Substitutions in a nanobody modelled against an allophanate hydrolase-related protein

Target, an allophanate hydrolase-related protein from Actinomycetes (possibly one domain of it): MGVFTQRGSSPVPPFASVTDATFLGPVRTAPRYRFWSFRDEFPGLEAVDADGWSVPGELYAVSYVVLRDRLLPLEPPELELSVIELADGSGSLSMRVRANVLAGAVEIRHPDGWLGHLAARNGS

Starting nanobody and first reference, numbered sequentially along the chain: EVQLVESGGGLVQPGGSLRLSCAASGFTFRRYAMAWFRQAPGKEREFVAESISESNINYGASVVGRFTMSRDDSKNTVYLQMNSLRAEDTAVYYCAAIKGLGLLLYDIYWGQGTLVTVSS

Co-folded model of the target and the binder:
Amino acid sequence: MGVFTQRGSSPVPPFASVTDATFLGPVRTAPRYRFWSFRDEFPGLEAVDADGWSVPGELYAVSYVVLRDRLLPLEPPELELSVIELADGSGSLSMRVRANVLAGAVEIRHPDGWLGHLAARNGS
Amino acid sequence: EVQLVESGGGLVQPGGSLRLSCAASGFTFRRYAMAWFRQAPGKEREFVAESISESNINYGASVVGRFTMSRDDSKNTVYLQMNSLRAEDTAVYYCAAIKGLGLLLYDIYWGQGTLVTVSS
Repeated sequence: MGVFTQRGSSPVPPFASVTDATFLGPVRTAPRYRFWSFRDEFPGLEAVDADGWSVPGELYAVSYVVLRDRLLPLEPPELELSVIELADGSGSLSMRVRANVLAGAVEIRHPDGWLGHLAARNGS
Repeated sequence: EVQLVESGGGLVQPGGSLRLSCAASGFTFRRYAMAWFRQAPGKEREFVAESISESNINYGASVVGRFTMSRDDSKNTVYLQMNSLRAEDTAVYYCAAIKGLGLLLYDIYWGQGTLVTVSS
């Protein structure tokens, strides 16, 4: 199954829980999302009806077992697994923000997404 | 600041045992996957074992049945019990703390490593 995520500053080294993930390439969301930073620790997508944009990210193929047993247990409480729309109209699994968690979050507007946002903050 | 300090490495004969420890500080231990990796000279870093929780532990194929990982969330410590050691187990063993940031997006923190030498 396909999952949409962000490129990290330290790509995950091969360990058993992610050794079966297959990189499918860079992709973008449909223009229906806003993108948020939580304390500059992790980002999350917000589905919106208007004023969204196409957030860049990466698509991976993973097994259901890996998703359930290895990936989801490590996810932050502010996020939940959901289906999102990609720019080509297809669906993917990804982490979306839960309701009522955006207090204190900072909107990411950087065109290069998460890593672009973090790099732009480096000189502050 | 995240800190990981491995200990327990040393010289051991084939068939012997060692127990490695990794003391962790500077983070909420329960929210991290903990892992052991190893790196022999001239080789890539190889996965050894991971602990998502105290009851969710997985092993690399080369060590399954011989090594046992455990974690103690109350002491912020992980352990690797290495039995039936072989010459090919000779490596620097690294503790890692892995924080999930969104599916397949991780921050990874590494310890300094502890040397294990298996030799006659």

All structures and binding effects described here are computed, not measured.

Design 1. With asparagine in place of Tyr32 (CDR1), and tyrosine in place of Leu104 and valine in place of Ile108 (both CDR3), the binder is predicted to underperform the reference. No reliable pose emerges. Binder residues 32 and 108 only graze the target in the reference, whereas Leu104 rests against target Ala21, Tyr60 and Leu71. A larger, more polar ring may fit that hydrophobic site poorly.

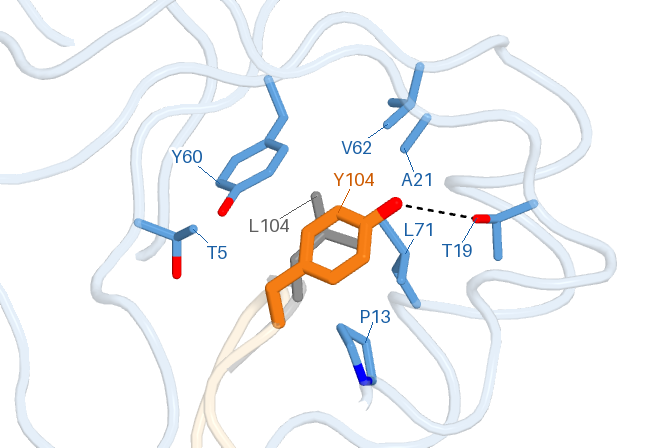
Tyrosine in place of Leu104 near target Ala21, Tyr60 and Leu71, with the old side chain gray, the new one orange and target residues blue. Dashes in these pictures mark polar contacts in a single prediction; a bond that most other predictions lack is treated as absent in the text.

Design 2. If the binder takes on proline in place of Arg31 (CDR1) and phenylalanine in place of Tyr106 (CDR3), its engagement with the target will likely be enhanced. Pro31 gives up the arginine's hydrogen bond to the backbone of target Leu74 and makes no lasting contact. Phe106, however, packs against target Phe15, where the tyrosine only brushed nearby residues. Removing the hydroxyl may let the ring settle on this nonpolar surface. This design becomes the reference.

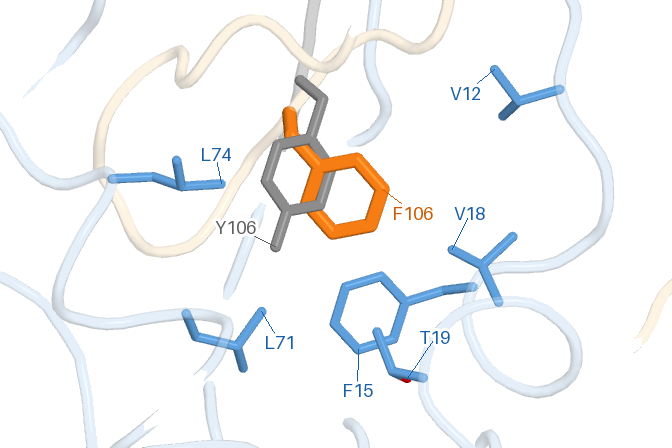
Phenylalanine in place of Tyr106, with target Phe15, Leu71 and Leu74.

Design 3. Aspartate in place of Gly100, asparagine in place of Leu105 and threonine in place of Asp107 are introduced in CDR3. Predicted affinity worsens greatly, and the complex cannot be modelled with confidence. Of the original residues, only Leu105 is well engaged, against target Gln6 and Gly8. Losing that packing, or bringing an acid near target Glu75, could be responsible.

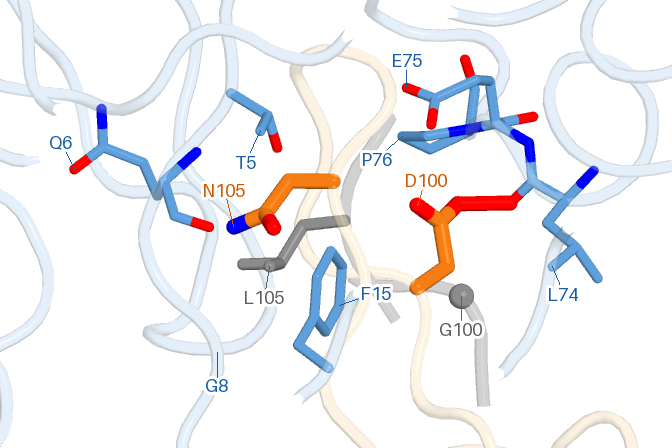
Asparagine in place of Leu105 and aspartate in place of Gly100, with target Gln6, Gly8, Leu74 and Glu75.

Design 4. With lysine in place of Gly100 and tyrosine in place of Phe106, the binder is expected to fall short of the reference. Lys100 gains packing on target Phe42 and a salt bridge to Glu75, while Tyr106 contacts target Phe15, Leu71 and Leu74. The pose shifts, and binder Leu103 loses its backbone hydrogen bond to target Glu75. The new contacts look favorable and do not readily explain the decline.

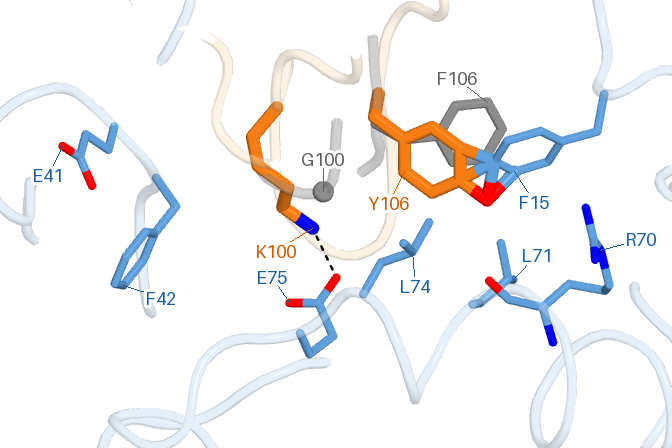
Tyrosine in place of Phe106 and lysine in place of Gly100, with target Phe15, Phe42, Leu74 and Glu75.

Design 5. If the binder takes on leucine in place of Asn58 (CDR2), histidine in place of Leu101 and alanine in place of Gly102 (both CDR3), stronger engagement is predicted. All three positions go from marginal to definite contact. Leu58 lies against target Ala16 and Arg70, His101 against target Phe42 and Pro76, and the Ala102 backbone hydrogen-bonds to target Thr5 and Glu75. The binder shifts, and its framework residues Phe37 and Phe47 gain packing on target Pro13, Phe15 and Ala16. Broader packing may outweigh the lost backbone bond from binder Leu103 to target Thr5. All three substitutions pass into the new reference.

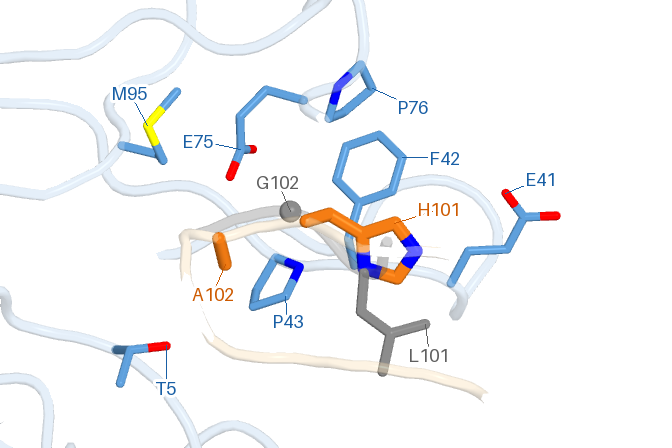
Alanine in place of Gly102 and histidine in place of Leu101, with target Thr5, Phe42, Glu75 and Pro76.

Design 6. Histidine replaces Glu50 (CDR2), glutamine replaces Gly100 and threonine replaces Leu104. Computed affinity falls sharply, and no dependable pose is found. In the reference, Glu50 forms a salt bridge with target Arg70 and hydrogen bonds with Ser17, and Leu104 packs against target Thr5, Tyr60 and Leu71. Histidine lacks the negative charge and threonine is short and polar, so two anchors are probably weakened together.

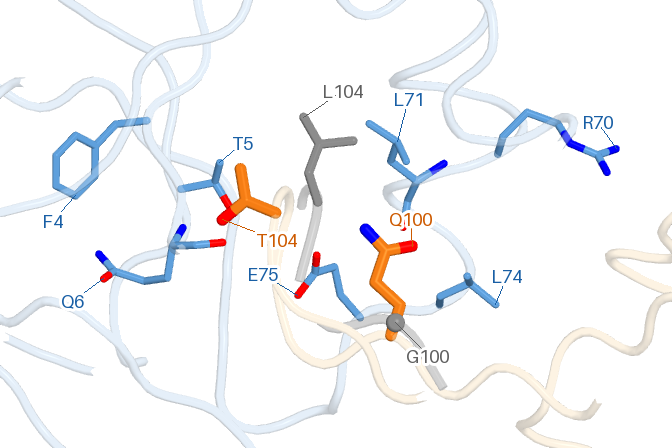
Threonine in place of Leu104 and glutamine in place of Gly100, laid onto the reference pose, with target Thr5, Arg70, Leu71 and Leu74.

Design 7. With tyrosine in place of Gly100, valine in place of Leu104 and asparagine in place of Leu105, the binder is predicted to underperform the reference by a wide margin. In a shifted pose, Tyr100 hydrogen-bonds to the backbone of target Arg70 and packs on Leu71 and Leu74. Asn105 hydrogen-bonds to target Trp114 but loses the leucine's packing on Pro43. Val104 leaves target Tyr60 and Leu71 for Gln6 and Pro43. The added polar contacts apparently do not compensate for the two leucines.

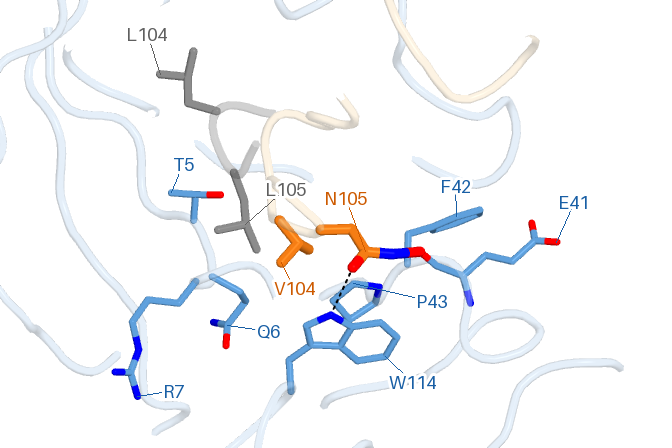
Valine in place of Leu104 and asparagine in place of Leu105, with the reference binder laid onto the new pose and target Gln6, Pro43 and Trp114 drawn.

Design 8. If the binder takes on serine in place of Gly100, leucine in place of His101 and glutamine in place of Ala102, its engagement will likely be severely impaired. Ser100 hydrogen-bonds to target Glu75, while Leu101 only skims target Phe42 and Pro76. Gln102 reaches target Thr5, Pro43 and Met95 but lacks the alanine's backbone bond to Glu75. Binder Leu103 also loses target Val3, suggesting that a long side chain at 102 may disturb the seating of the loop.

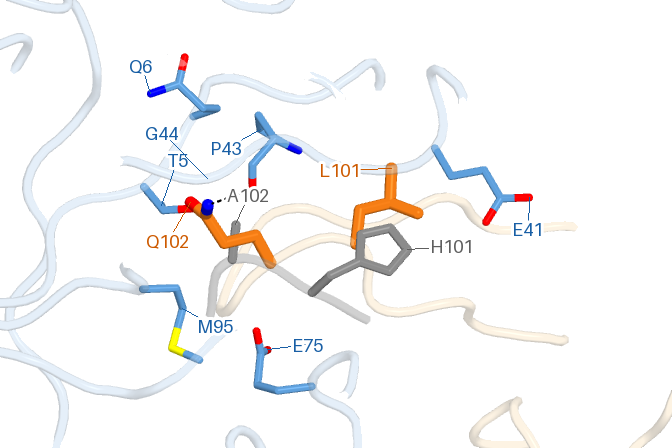
Glutamine in place of Ala102 and leucine in place of His101, with target Thr5, Pro43, Glu75 and Met95.

Design 9. Tyrosine replaces Pro31, lysine replaces Gly100 and leucine replaces His101. Predicted affinity improves. Tyr31, like the proline, is only marginally in contact with target Leu74, and Leu101 keeps target Phe42 but not Pro76. Lys100 hydrogen-bonds to the backbone of target Arg70 and lies along Leu74, using both its amine and its aliphatic stem. Binder Leu104 and Phe106 gain target Ala21 and Leu71, respectively, though some packing is lost elsewhere. Lysine had different partners in design 4, so its value may depend on the surrounding loop and pose. This design becomes the reference.

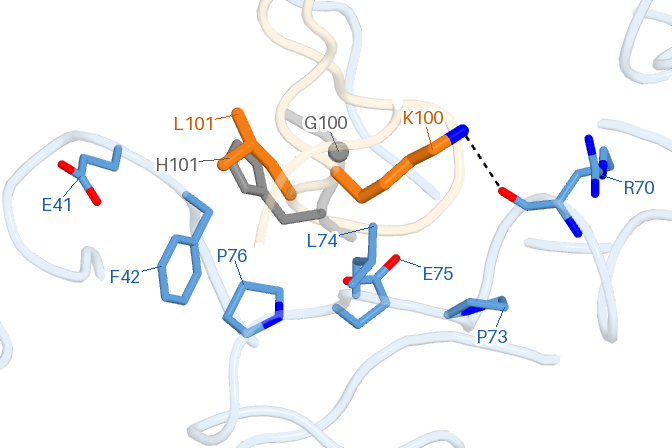
Leucine in place of His101 and lysine in place of Gly100, with target Phe42, Arg70, Leu74 and Pro76.

Design 10. With glutamate in place of Asn56 (CDR2) and phenylalanine in place of Leu105, the binder is expected to fall far below the reference. The model yields no trustworthy pose. Asn56 hydrogen-bonds to target Arg70 and the backbone of Asp69, where glutamate could not act as a donor and might be repelled by the aspartate. Leu105 fits against target Phe42, Pro43 and Trp114, a site that a rigid ring may crowd.

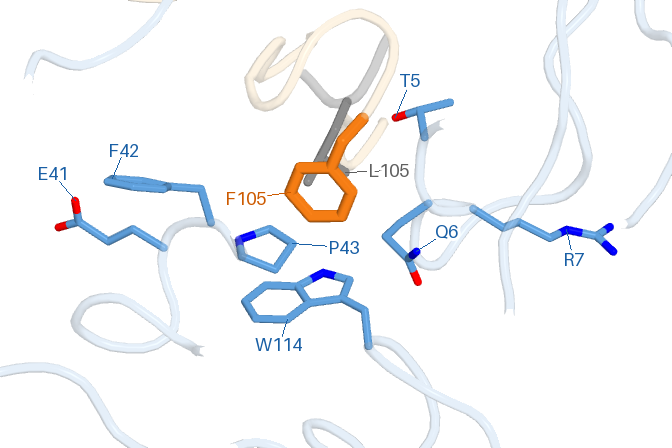
Phenylalanine in place of Leu105, with target Phe42, Pro43 and Trp114.

Design 11. If the binder takes on glycine in place of Tyr31, valine in place of Leu104 and leucine in place of Phe106, much weaker engagement is predicted. Position 31 stays peripheral. The pose shifts, and Val104 again trades the target's Tyr60 and Leu71 site for Gln6 and Pro43. Leu106 moves from target Phe15 and Leu71 to Phe42, and binder Lys100 comes close to the like charge of target Arg70. The smaller side chains seem unable to hold CDR3 in position.

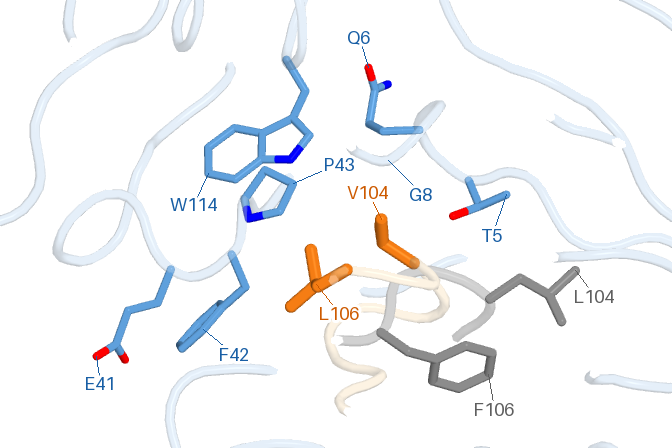
Valine in place of Leu104 and leucine in place of Phe106, with target Gln6, Phe42 and Pro43.

Design 12. Alanine replaces Ile57 (CDR2), isoleucine replaces Phe106 and tryptophan replaces Ile108. Modelled affinity worsens greatly. Position 57 has little contact to lose. Trp108 keeps target Val12 and adds Pro13 and a backbone bond to Ser10, but Ile106 no longer reaches target Phe15 or Leu71. Binder Lys100 also exchanges its bond to target Arg70 for a potentially repulsive approach. As in design 11, the result is consistent with a need for an aromatic ring at 106.

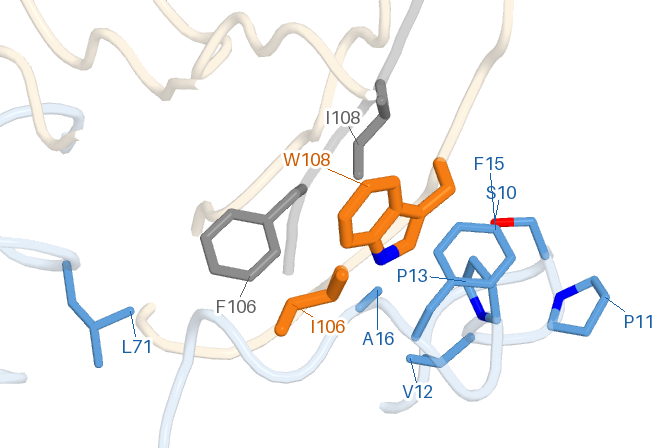
Tryptophan in place of Ile108 and isoleucine in place of Phe106, with target Ser10, Val12, Pro13, Phe15 and Leu71.

Design 13. With phenylalanine in place of Leu58 and valine in place of Ile108, the binder is predicted to underperform the reference. Phe58 keeps target Arg70 and adds Asp69, but the neighboring binder Asn56 loses its hydrogen bond to that arginine. The shorter Val108 no longer packs on target Val12, and binder Phe37 loses target Phe15. These losses may outweigh the contacts gained.

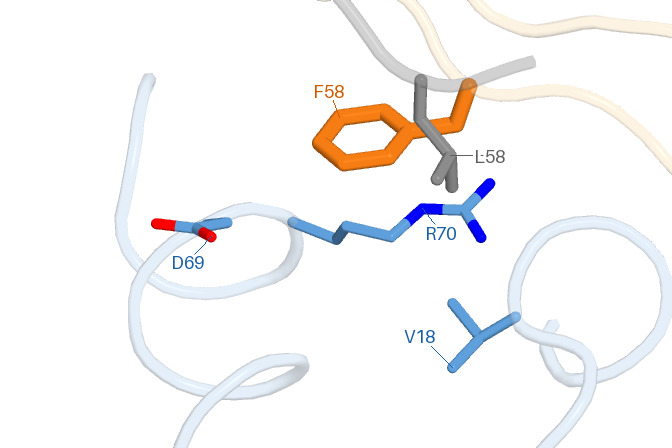
Phenylalanine in place of Leu58, with target Val18, Asp69 and Arg70.

Design 14. If the binder takes on leucine in place of Asn56 and serine in place of Lys100, its engagement will likely be greatly impaired. Leu56 touches target Asp69 but cannot reproduce the asparagine's hydrogen bonds, and Ser100 loses both the bond to target Arg70 and the packing on Leu74. The pose shifts, and binder Leu104, though unchanged, leaves target Ala21, Tyr60 and Leu71. The polar contacts around target Arg70 may therefore help position the hydrophobic ones.

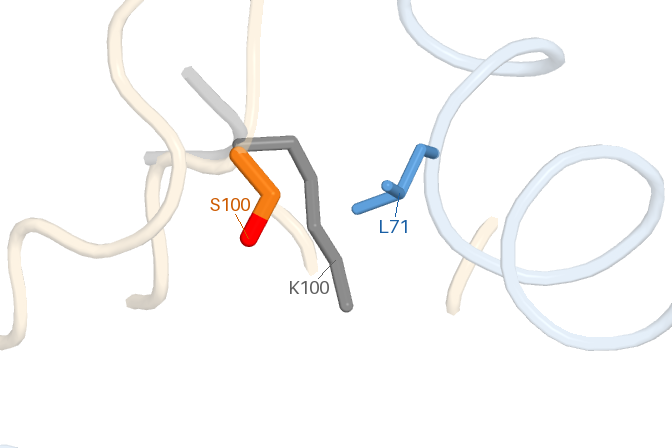
Serine in place of Lys100, with the reference binder laid onto the new pose and target Leu71 drawn.

Design 15. Leucine replaces Ile98, isoleucine replaces Leu104 and serine replaces Leu105, all in CDR3. Predicted affinity drops steeply. Leu98 retains target Phe15. Ile104 and Ser105 make backbone bonds to target Thr5 but lose the leucines' packing, including Tyr60 and Leu71 at the first site and Phe42, Pro43 and Trp114 at the second. Isoleucine is as large as leucine, so shape may matter at 104 as well as hydrophobicity.

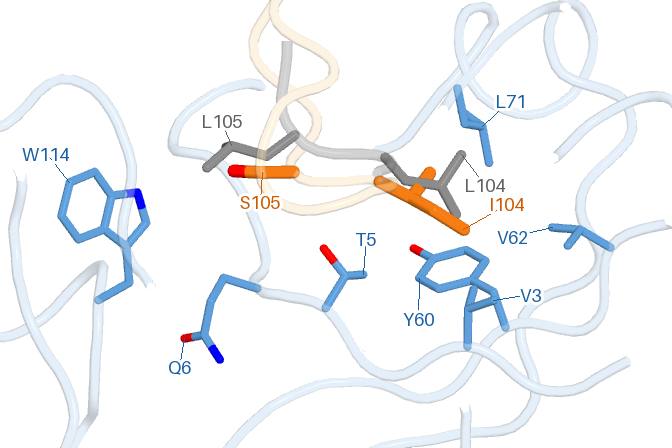
Isoleucine in place of Leu104 and serine in place of Leu105, with target Thr5, Tyr60, Leu71 and Trp114.

Design 16. With serine in place of Ile52 (CDR2), phenylalanine in place of Ile98 and histidine in place of Leu101, the binder is expected to trail the reference by far. Ser52 gives up the packing on target Pro73 and Leu74, and Phe98 loses target Phe15 without finding a steady partner. His101 contacts target Phe42 and Pro76, as in design 5, which makes the two lost isoleucines the likelier cause. Binder Lys100, Leu104 and Phe106 also lose contacts.

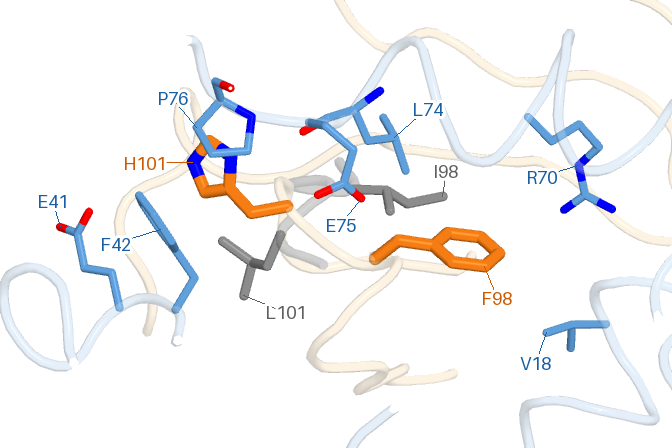
Histidine in place of Leu101 and phenylalanine in place of Ile98, with target Val18, Phe42 and Pro76.

The best design overall is design 9, which has a confidently modelled interface and is predicted to bind far better than the starting nanobody. It differs from the start at Tyr31, Leu58, Lys100, Ala102 and Phe106.

Final sequence: EVQLVESGGGLVQPGGSLRLSCAASGFTFRYYAMAWFRQAPGKEREFVAESISESNILYGASVVGRFTMSRDDSKNTVYLQMNSLRAEDTAVYYCAAIKKLALLLFDIYWGQGTLVTVSS

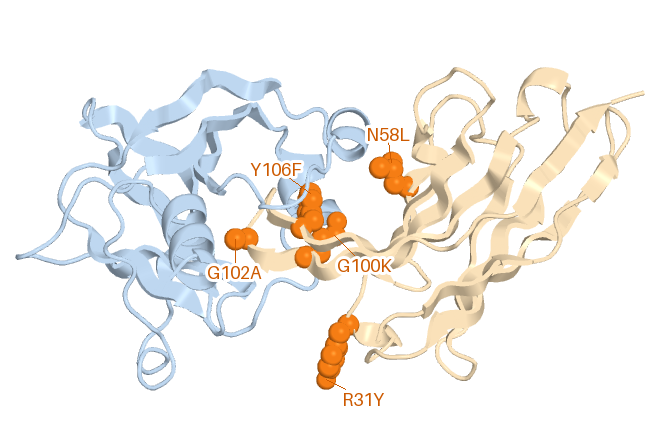
The whole final complex, with the target pale blue, the binder pale orange and side chains that differ from the start as orange spheres.

Because every design combines substitutions, preferences at single positions remain inferences. The predictions favor a hydrophobic CDR3 whose backbone hydrogen-bonds to target Thr5 and Glu75. Binder Leu103, never varied, packs on target Val3, Ser94 and Met95. Leucine is favored at 104, against target Ala21, Tyr60 and Leu71, and at 105, against target Phe42, Pro43 and Trp114. Position 106 favors phenylalanine against target Phe15 and Leu71, position 102 a small residue, and position 101 accepts leucine or histidine against target Phe42.

Around target Arg70, the models favor an acid at binder position 50, asparagine at 56, leucine at 58 and, in the final loop, lysine at 100. Binder isoleucines at 52, 98 and 108 cover target Pro73 and Leu74, Phe15, and Val12, respectively, supported by framework Phe37 and Phe47. Binder position 31 appears to contribute little.

The predictions argue against polar, beta-branched or aromatic replacements for binder Leu104 and Leu105, aliphatic residues at 106, and loss of the polar contacts with target Asp69 and Arg70. In these models, new hydrogen bonds generally do not make up for lost hydrophobic packing.